# A nanobody interface with pyocin activator protein PrtN

The target is pyocin activator protein PrtN, from Gammaproteobacteria.

Target sequence: MSAESSNAIDSEIPLGRLASIRARYGELLDLEQLADFYRYPSVHAVRKAHQRGTLPVKLHRFPRKTGFYAKAEDVAKSVDDMIDV

Starting nanobody, numbered sequentially like the target: QVQLVESGGGLVQTGDSLRLSCAASGRTSSILRLGWFRQAPGKERELVAAISRHNDITYYADFAKGRFTISRDNAKNMLYLRMSSLKPEDTAVYYCAAAVRMDGDHRESDFDYWGQGTQVTVSS

This is the structural model for those sequences.
Amino acid sequence: MSAESSNAIDSEIPLGRLASIRARYGELLDLEQLADFYRYPSVHAVRKAHQRGTLPVKLHRFPRKTGFYAKAEDVAKSVDDMIDV
Amino acid sequence: QVQLVESGGGLVQTGDSLRLSCAASGRTSSILRLGWFRQAPGKERELVAAISRHNDITYYADFAKGRFTISRDNAKNMLYLRMSSLKPEDTAVYYCAAAVRMDGDHRESDFDYWGQGTQVTVSS
């Protein structure tokens, strides 16, 4: 029987939410995956949200990777930021 | 749950520069966009400039392009508006505003929290 090391993340993000996002998308989400997660109707809508400044996560370009990505941890944190409205 | 306080307004002469500041407090992590609006006597409140909290996306009204610069410091929860080449028609109360919603554009109704305003008066 393996015992998982269940260290709590030393952050305000609930462990279950980040773990779920990582399990589904990995460490980085591209624009299609962001559209899926936030339920935008298309990648075009994600690009529009970015242009308007309403996207709730930072987009990154990484050296030697094509396109824009968001970090899974930031996506998880964005949900926490929205829930307490 | 977000409070905004403007400062830096005052009386200046045509051609002067002025920097406005806005301190945000409360649940600032929920902010997606920050903006400056202005209202001259007898007119509707109008957008001056907006900036995204994440991604450094800026938007400027036509009258502001080339003269005004919006900026922010997320670590200090500050929003700034640097105004240069000021004209008498820039005379107005300037308001700091914050939006916490994932939708909307740059209209007054798209911003959720407002400061009390700071007066800017530009004399001839």

Every structure and binding effect described here is a computational prediction, and none is measured.

## The binder's loops around target G53

In trial 1, introducing R33L and A99L into the starting binder sharply decreases its predicted affinity. Binder R33, in CDR1, rests against target G53 and T54, while A99, in CDR3, makes no lasting contact. The variant cannot be placed on the target with confidence. The loss could come from replacing the arginine or from crowding the binder's own loops at 99.

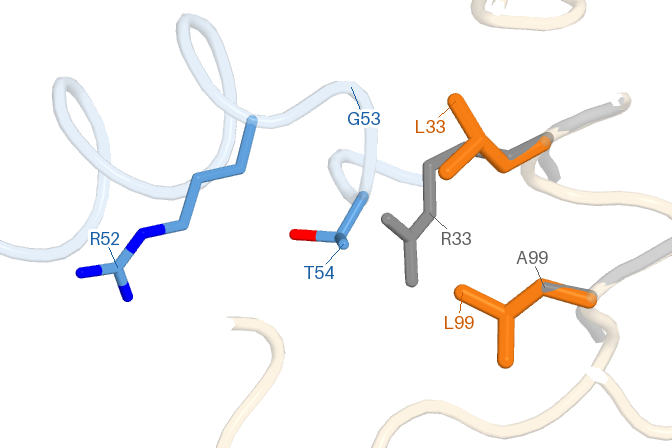
Binder swaps R33L and A99L near target R52, G53 and T54, overlaid on the earlier pose, with old side chains gray, new ones orange and target residues blue. Throughout, dashed lines are the polar contacts of just the one model drawn; some don't hold up in repeat predictions, and the text doesn't count them.

Trial 2 pairs N55T with H106Q, and the computed effect is strongly unfavorable. Binder N55, in CDR2, lies against target H50 and K58 and hydrogen-bonds to the backbone of V57 and L59. Binder H106, in CDR3, only grazes target R52. No dependable pose emerges. An asparagine amide can both donate and accept backbone hydrogen bonds, and the shorter, branched threonine may be unable to reproduce that arrangement.

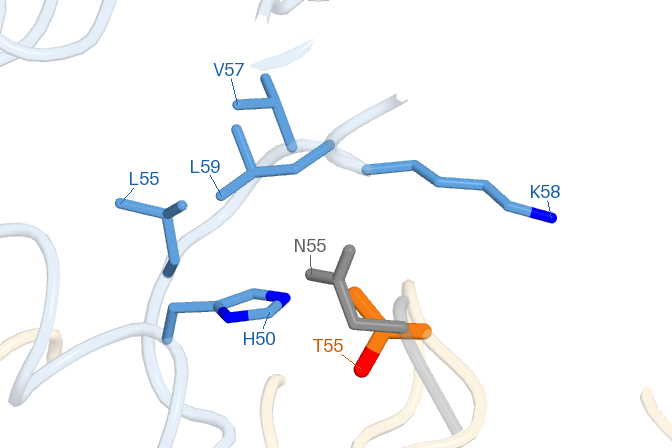
Binder swap N55T beside target H50, L55, V57, K58 and L59.

In the S52Y and N55M variant of trial 3, predicted recognition is far poorer than in the starting design. Binder S52, in CDR2, sits against target G53, where a tyrosine ring may not fit. Methionine at 55 lacks the amide that bonds to the target backbone. Either swap could explain why the complex has no reliable placement.

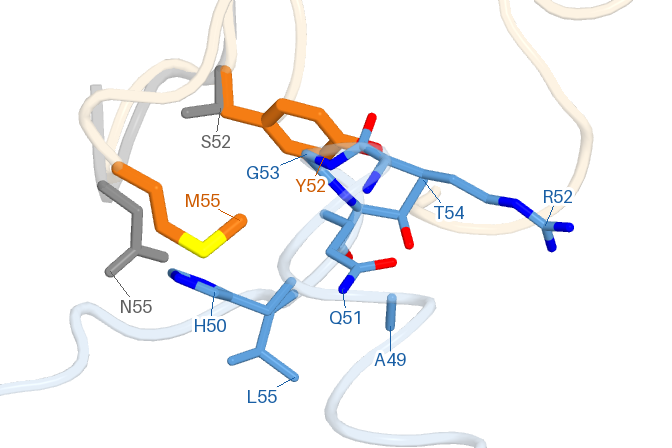
Binder swaps N55M and S52Y by target residues A49 through L55, overlaid on the earlier pose.

Trial 4 combines N55R and I57F, which make the modelled binder stick much less tightly. Binder I57, in CDR2, touches H50 and Q51 of a target helix, and phenylalanine needs more room there. Arginine at 55 replaces a compact amide with a long, positive side chain near target K58. Crowding and repulsion are plausible, though the pose is too uncertain to show either.

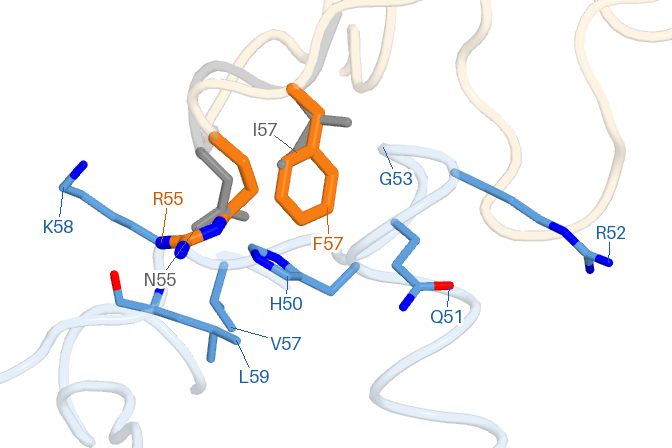
Binder swaps N55R and I57F near target H50 through G53 and V57 through L59, overlaid on the earlier pose.

## CDR3 at the hydrophobic patch

The R33H and M102W variant of trial 5 shows greatly reduced predicted binding. Binder M102, in CDR3, nestles among target Y38, Y40, P56 and M82, while its backbone hydrogen-bonds to T54. Flexible methionine can follow an uneven hydrophobic surface in a way that rigid tryptophan may not. Histidine at 33 also alters the contact with target G53 and T54, and the variant finds no convincing pose.

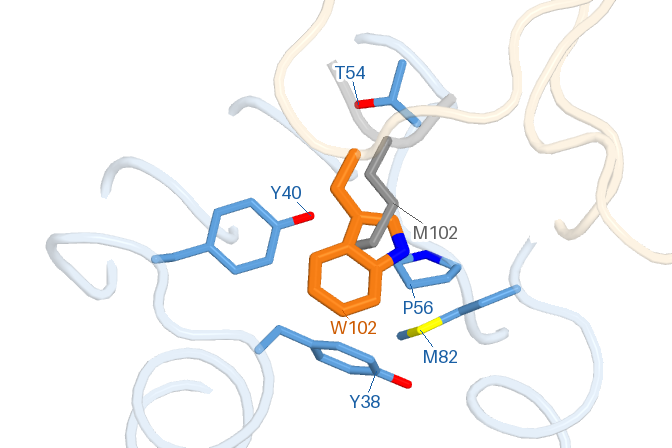
Binder swap M102W among target Y38, Y40, T54, P56 and M82.

## CDR1 at target G53 and D81

In trial 6, the S29N and R33T variant is predicted to bind more tightly than the starting design. At binder position 29, in CDR1, serine's hydrogen bond to target D81 gives way to simple contact. T33 hydrogen-bonds to the backbone of target G53, where arginine only rested on the loop.

Binder H106 gains a hydrogen bond to the backbone of target R52. Meanwhile, binder R27 loses its bond to the backbone of target D81 and its packing against D84, and binder I57 leaves target H50. The new backbone bonds may outweigh these losses. Both swaps are carried forward.

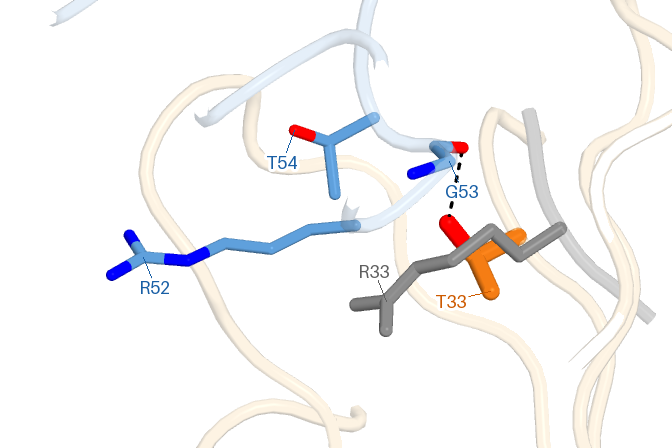
Binder swap R33T beside target R52, G53 and T54.

In trial 7, introducing N29R and S52A increases predicted affinity over the best design so far. Binder R29 lies against target D81, a suitable acidic partner, although it also approaches the like charge of target K77. Binder A52 keeps serine's contact with target G53 without a hydroxyl to accommodate, and binder I57 regains target H50. Charge pairing and a snugger CDR2 may both contribute, and both swaps stay.

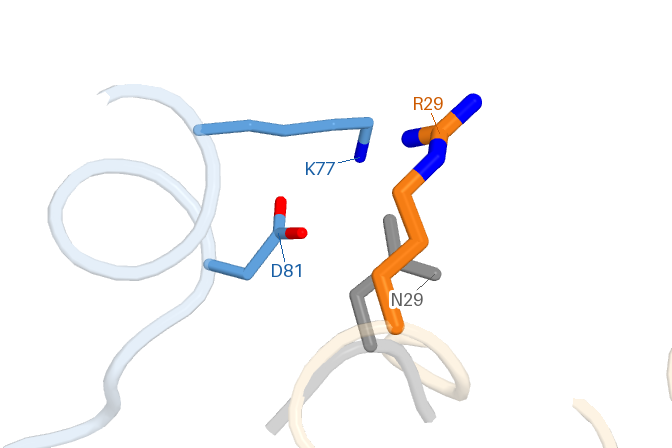
Binder swap N29R with target K77 and D81.

## Side chains of CDR2 and CDR3

Trial 8 brings together I57L and M102F, with a strongly unfavorable computed effect relative to the best design so far. Leucine moves the branch point of the side chain facing target H50 and Q51. Phenylalanine puts a rigid ring where methionine meets target Y38, P56 and M82. Both swaps preserve hydrophobicity, yet no trustworthy pose remains, which suggests that shape matters at one or both sites.

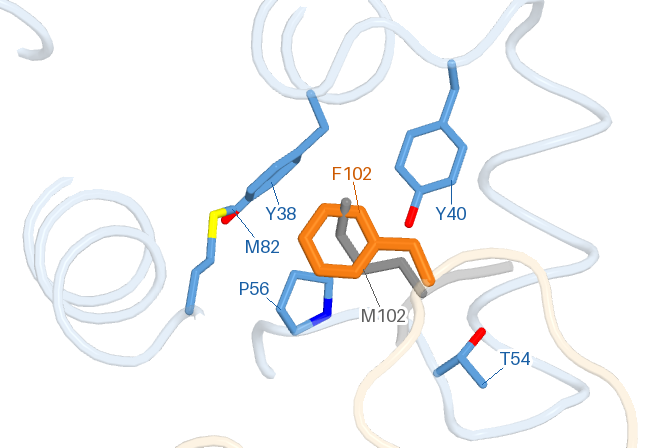
Binder swap M102F among target Y38, Y40, T54, P56 and M82.

In the R101L and Y113N variant of trial 9, predicted recognition is far poorer than in the best design so far. Both CDR3 residues are marginal at the interface: binder R101 brushes target T54 and V85, and binder Y113 brushes target I83. Such light contacts do not explain why the pose becomes uncertain. These residues may help shape CDR3 itself.

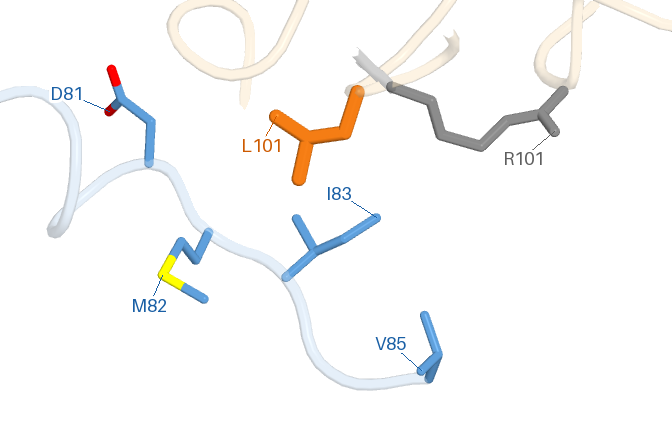
Binder swap R101L near target D81, M82, I83 and V85.

Trial 10 combines I57N and Y113I, which make the modelled binder stick much less tightly. Asparagine puts a polar amide where binder I57 offers a hydrocarbon surface to target H50 and Q51. Isoleucine at 113 removes a ring that only skims target I83. With no reliable pose, lost packing at 57 cannot be separated from a disturbance of CDR3.

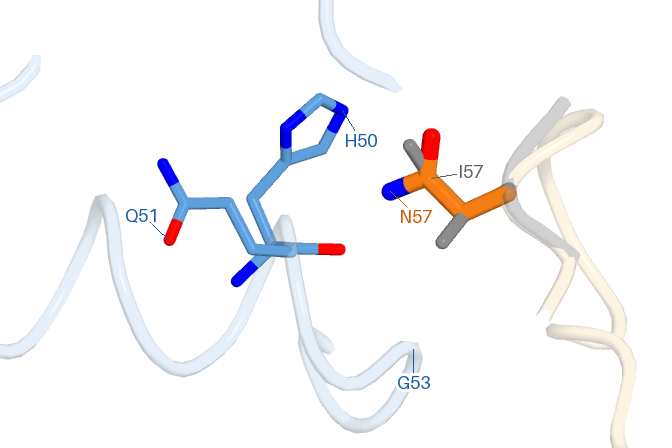
Binder swap I57N beside target H50, Q51 and G53, overlaid on the earlier pose.

## The target's G53–T54 loop

The T33L and A99G variant of trial 11 shows improved predicted binding over the best design so far. Binder L33 trades threonine's hydrogen bond for packing across target G53 and T54. Binder G99, like alanine before it, has no stable target contact. Binder R27 now lies against target V85 and bonds to its backbone, while binder R27 and S30 leave target I83. Binder I57 shifts from target Q51 to G53.

Leucine at 33 also appears in trial 1, there with leucine at 99. The contrast suggests that a small residue at 99 makes room for it, although positions 29 and 52 differ too. Both swaps are carried forward.

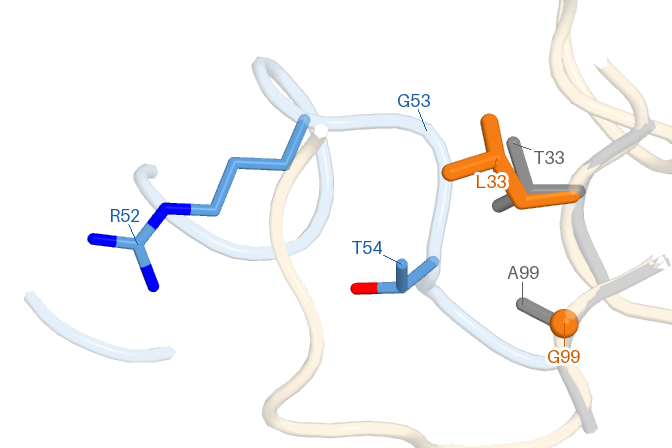
Binder swaps T33L and A99G near target R52, G53 and T54.

## Contacts around target R52, K58 and D81

In trial 12, the G104Y and H106Q variant is predicted to bind far less tightly than the best design so far. Binder G104, in CDR3, only skirts target R52 and T54, whereas tyrosine spreads over target Y40, P41, A45, K48 and A49. Binder M102 and D103 gain backbone hydrogen bonds to target Y40 and T54 respectively, and binder D105 forms a salt bridge with target K48.

However, binder Q106 gives up histidine's packing and backbone bond at target R52. Binder R27 loses target V85, and binder L33 loses target T54. The new contacts seem to come at the expense of more valuable ones.

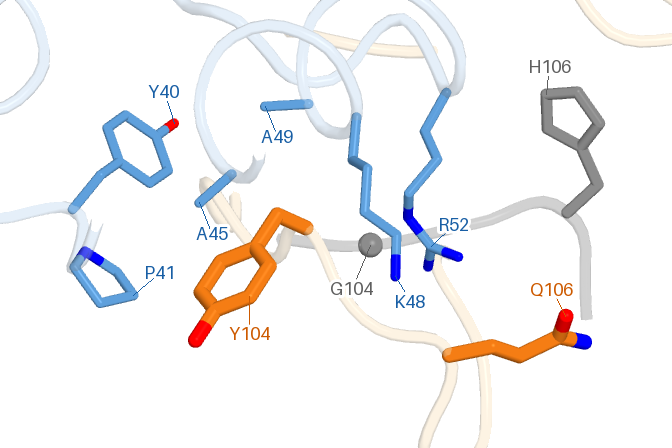
Binder swaps G104Y and H106Q with target Y40, P41, A45, K48, A49 and R52, with the earlier binder overlaid on the new pose.

In trial 13, introducing L32G and N55G sharply decreases predicted affinity. Binder L32, in CDR1, covers target T54 and P56, and binder N55 grips the backbone of target V57 and L59. Glycine removes both side chains and may loosen both loops, so the lack of a dependable pose is unsurprising.

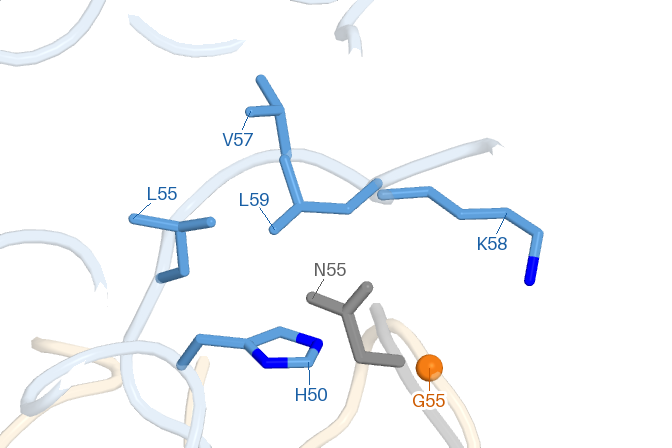
Binder swap N55G beside target H50, L55, V57, K58 and L59.

Trial 14 pairs R29S with D105L, and the computed effect is strongly unfavorable. In the best design so far, binder R29 forms a salt bridge with target D81, and binder D105, in CDR3, forms another with target R52. Serine still touches and hydrogen-bonds to D81, and leucine still rests on R52, but both charge pairs disappear. Binder R27 also loses target V85. New backbone bonds from binder M102 and G104 to target R52 apparently cannot compensate.

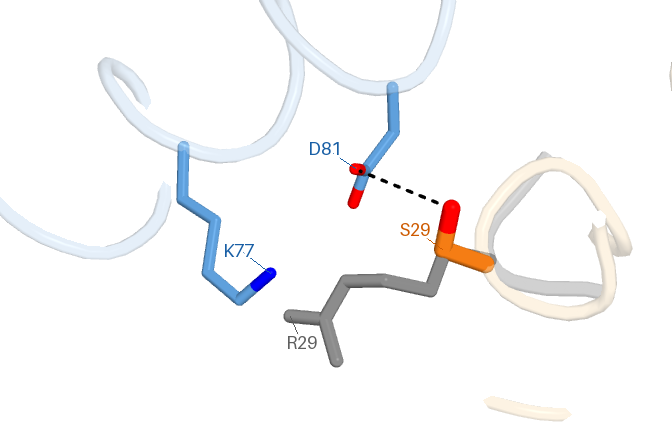
Binder swap R29S with target K77 and D81.

In the I57L and H106Q variant of trial 15, predicted recognition is far poorer than in the best design so far. Binder I57 fits against target H50 and G53, while binder H106 lies on target R52 and bonds to its backbone. Leucine's branching and glutamine's lack of a ring may spoil those fits, and no clear pose emerges. Each swap also appears in earlier losses, but never alone.

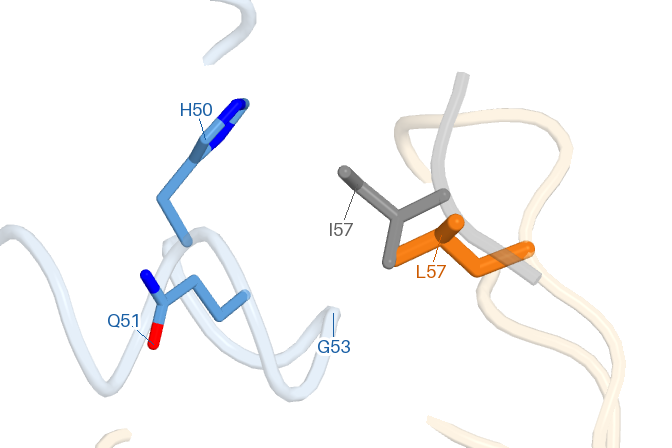
Binder swap I57L beside target H50, Q51 and G53.

Trial 16 combines R29Q and H106D, which make the modelled binder stick much less tightly. Neutral glutamine cannot form a salt bridge with target D81. Aspartate at 106 might seem suited to target R52, but it replaces a ring that packs there and adds a negative charge beside binder D105. The pose is too uncertain to tell which matters more.

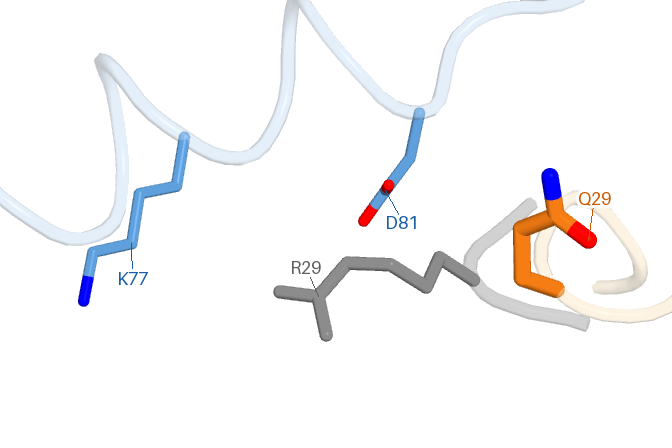
Binder swap R29Q with target K77 and D81.

## The target surface from H50 to V57

The H54N and G104R variant of trial 17 shows greatly reduced predicted binding. Binder H54, in CDR2, lays its ring against target P56 and V57, and asparagine offers less surface. Arginine at 104 adds bulk and positive charge near target R52. The variant has no reliable placement. Since tyrosine at 104 also accompanies a loss, this site may need glycine's small size or flexibility.

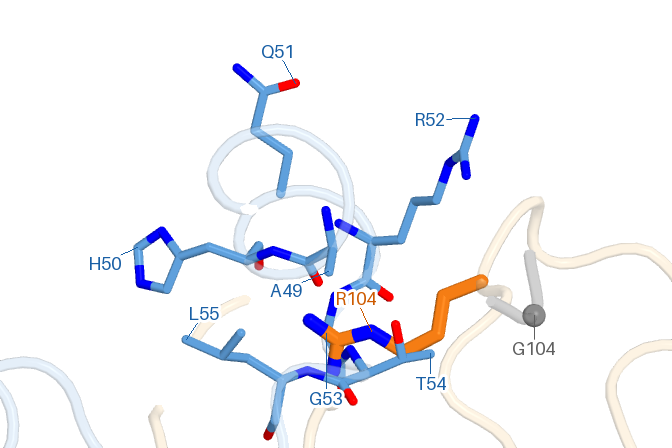
Binder swap G104R near target residues A49 through L55, overlaid on the earlier pose.

In trial 18, the R29A and H54D variant is predicted to bind far less tightly than the best design so far. Alanine gives up the salt bridge to target D81, and aspartate brings a charge to the nonpolar target residues P56 and V57. No convincing pose is found. As with H54N, the loss of the ring may contribute.

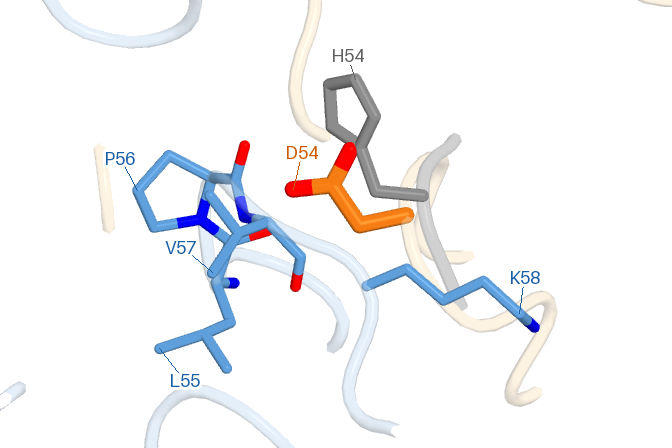
Binder swap H54D beside target L55, P56, V57 and K58, overlaid on the earlier pose.

In trial 19, introducing R29S and I57V decreases predicted affinity, though less severely. Binder S29 touches target D81 without a salt bridge, and the shorter V57 of the binder meets target Q51 in place of H50 and G53. Binder R27 loses target V85, and binder H106 no longer packs against target R52. Trial 14 shares both R29S and the lost V85 contact, hinting that R29 helps position R27.

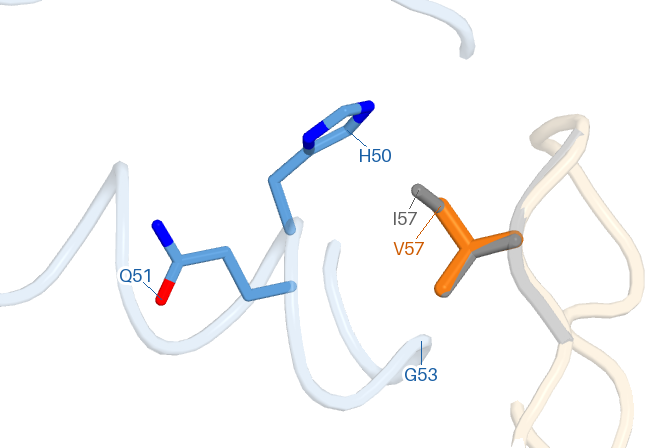
Binder swap I57V beside target H50, Q51 and G53.

## The assembled interface

The best design overall comes from trial 11 and carries S29R, R33L, S52A and A99G relative to the start. Its predicted binding is far better than the starting nanobody's, and its interface is modelled with confidence.

Final sequence: QVQLVESGGGLVQTGDSLRLSCAASGRTRSILLLGWFRQAPGKERELVAAIARHNDITYYADFAKGRFTISRDNAKNMLYLRMSSLKPEDTAVYYCAAGVRMDGDHRESDFDYWGQGTQVTVSS

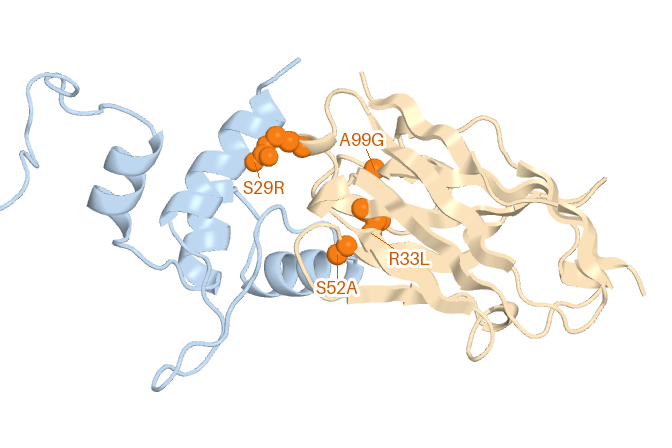
The whole final complex, with the target pale blue, the binder pale orange and side chains that differ from the start as orange spheres.

## What PrtN wants from a binder

The predictions favor close coverage of the target loop from G53 to L59. Binder L32 and L33 supply hydrophobic packing, A52 a small side chain against G53, and H54 a ring against P56 and V57. Binder N55 provides an amide for the exposed backbone of V57 and L59, while I57 fits against H50 and G53. In CDR3, flexible M102 suits the patch formed by target Y38, Y40, P56 and M82.

Around this core, the predictions favor complementary charges: binder R29 with target D81, binder D56 with target K58, and binder D105 with target R52. Backbone hydrogen bonds complete the grip, from binder R27 to target D84 and V85 and from binder H106 to target R52.

The predictions disfavor aromatic rings at binder position 102, bulk at 52, 99 or 104, and loss of the charge pairs at 29 and 105. Every variant that replaces binder H54, N55, I57 or H106 also fares worse, even when the swap is conservative. Because all swaps come in pairs, these preferences for individual positions remain inferences.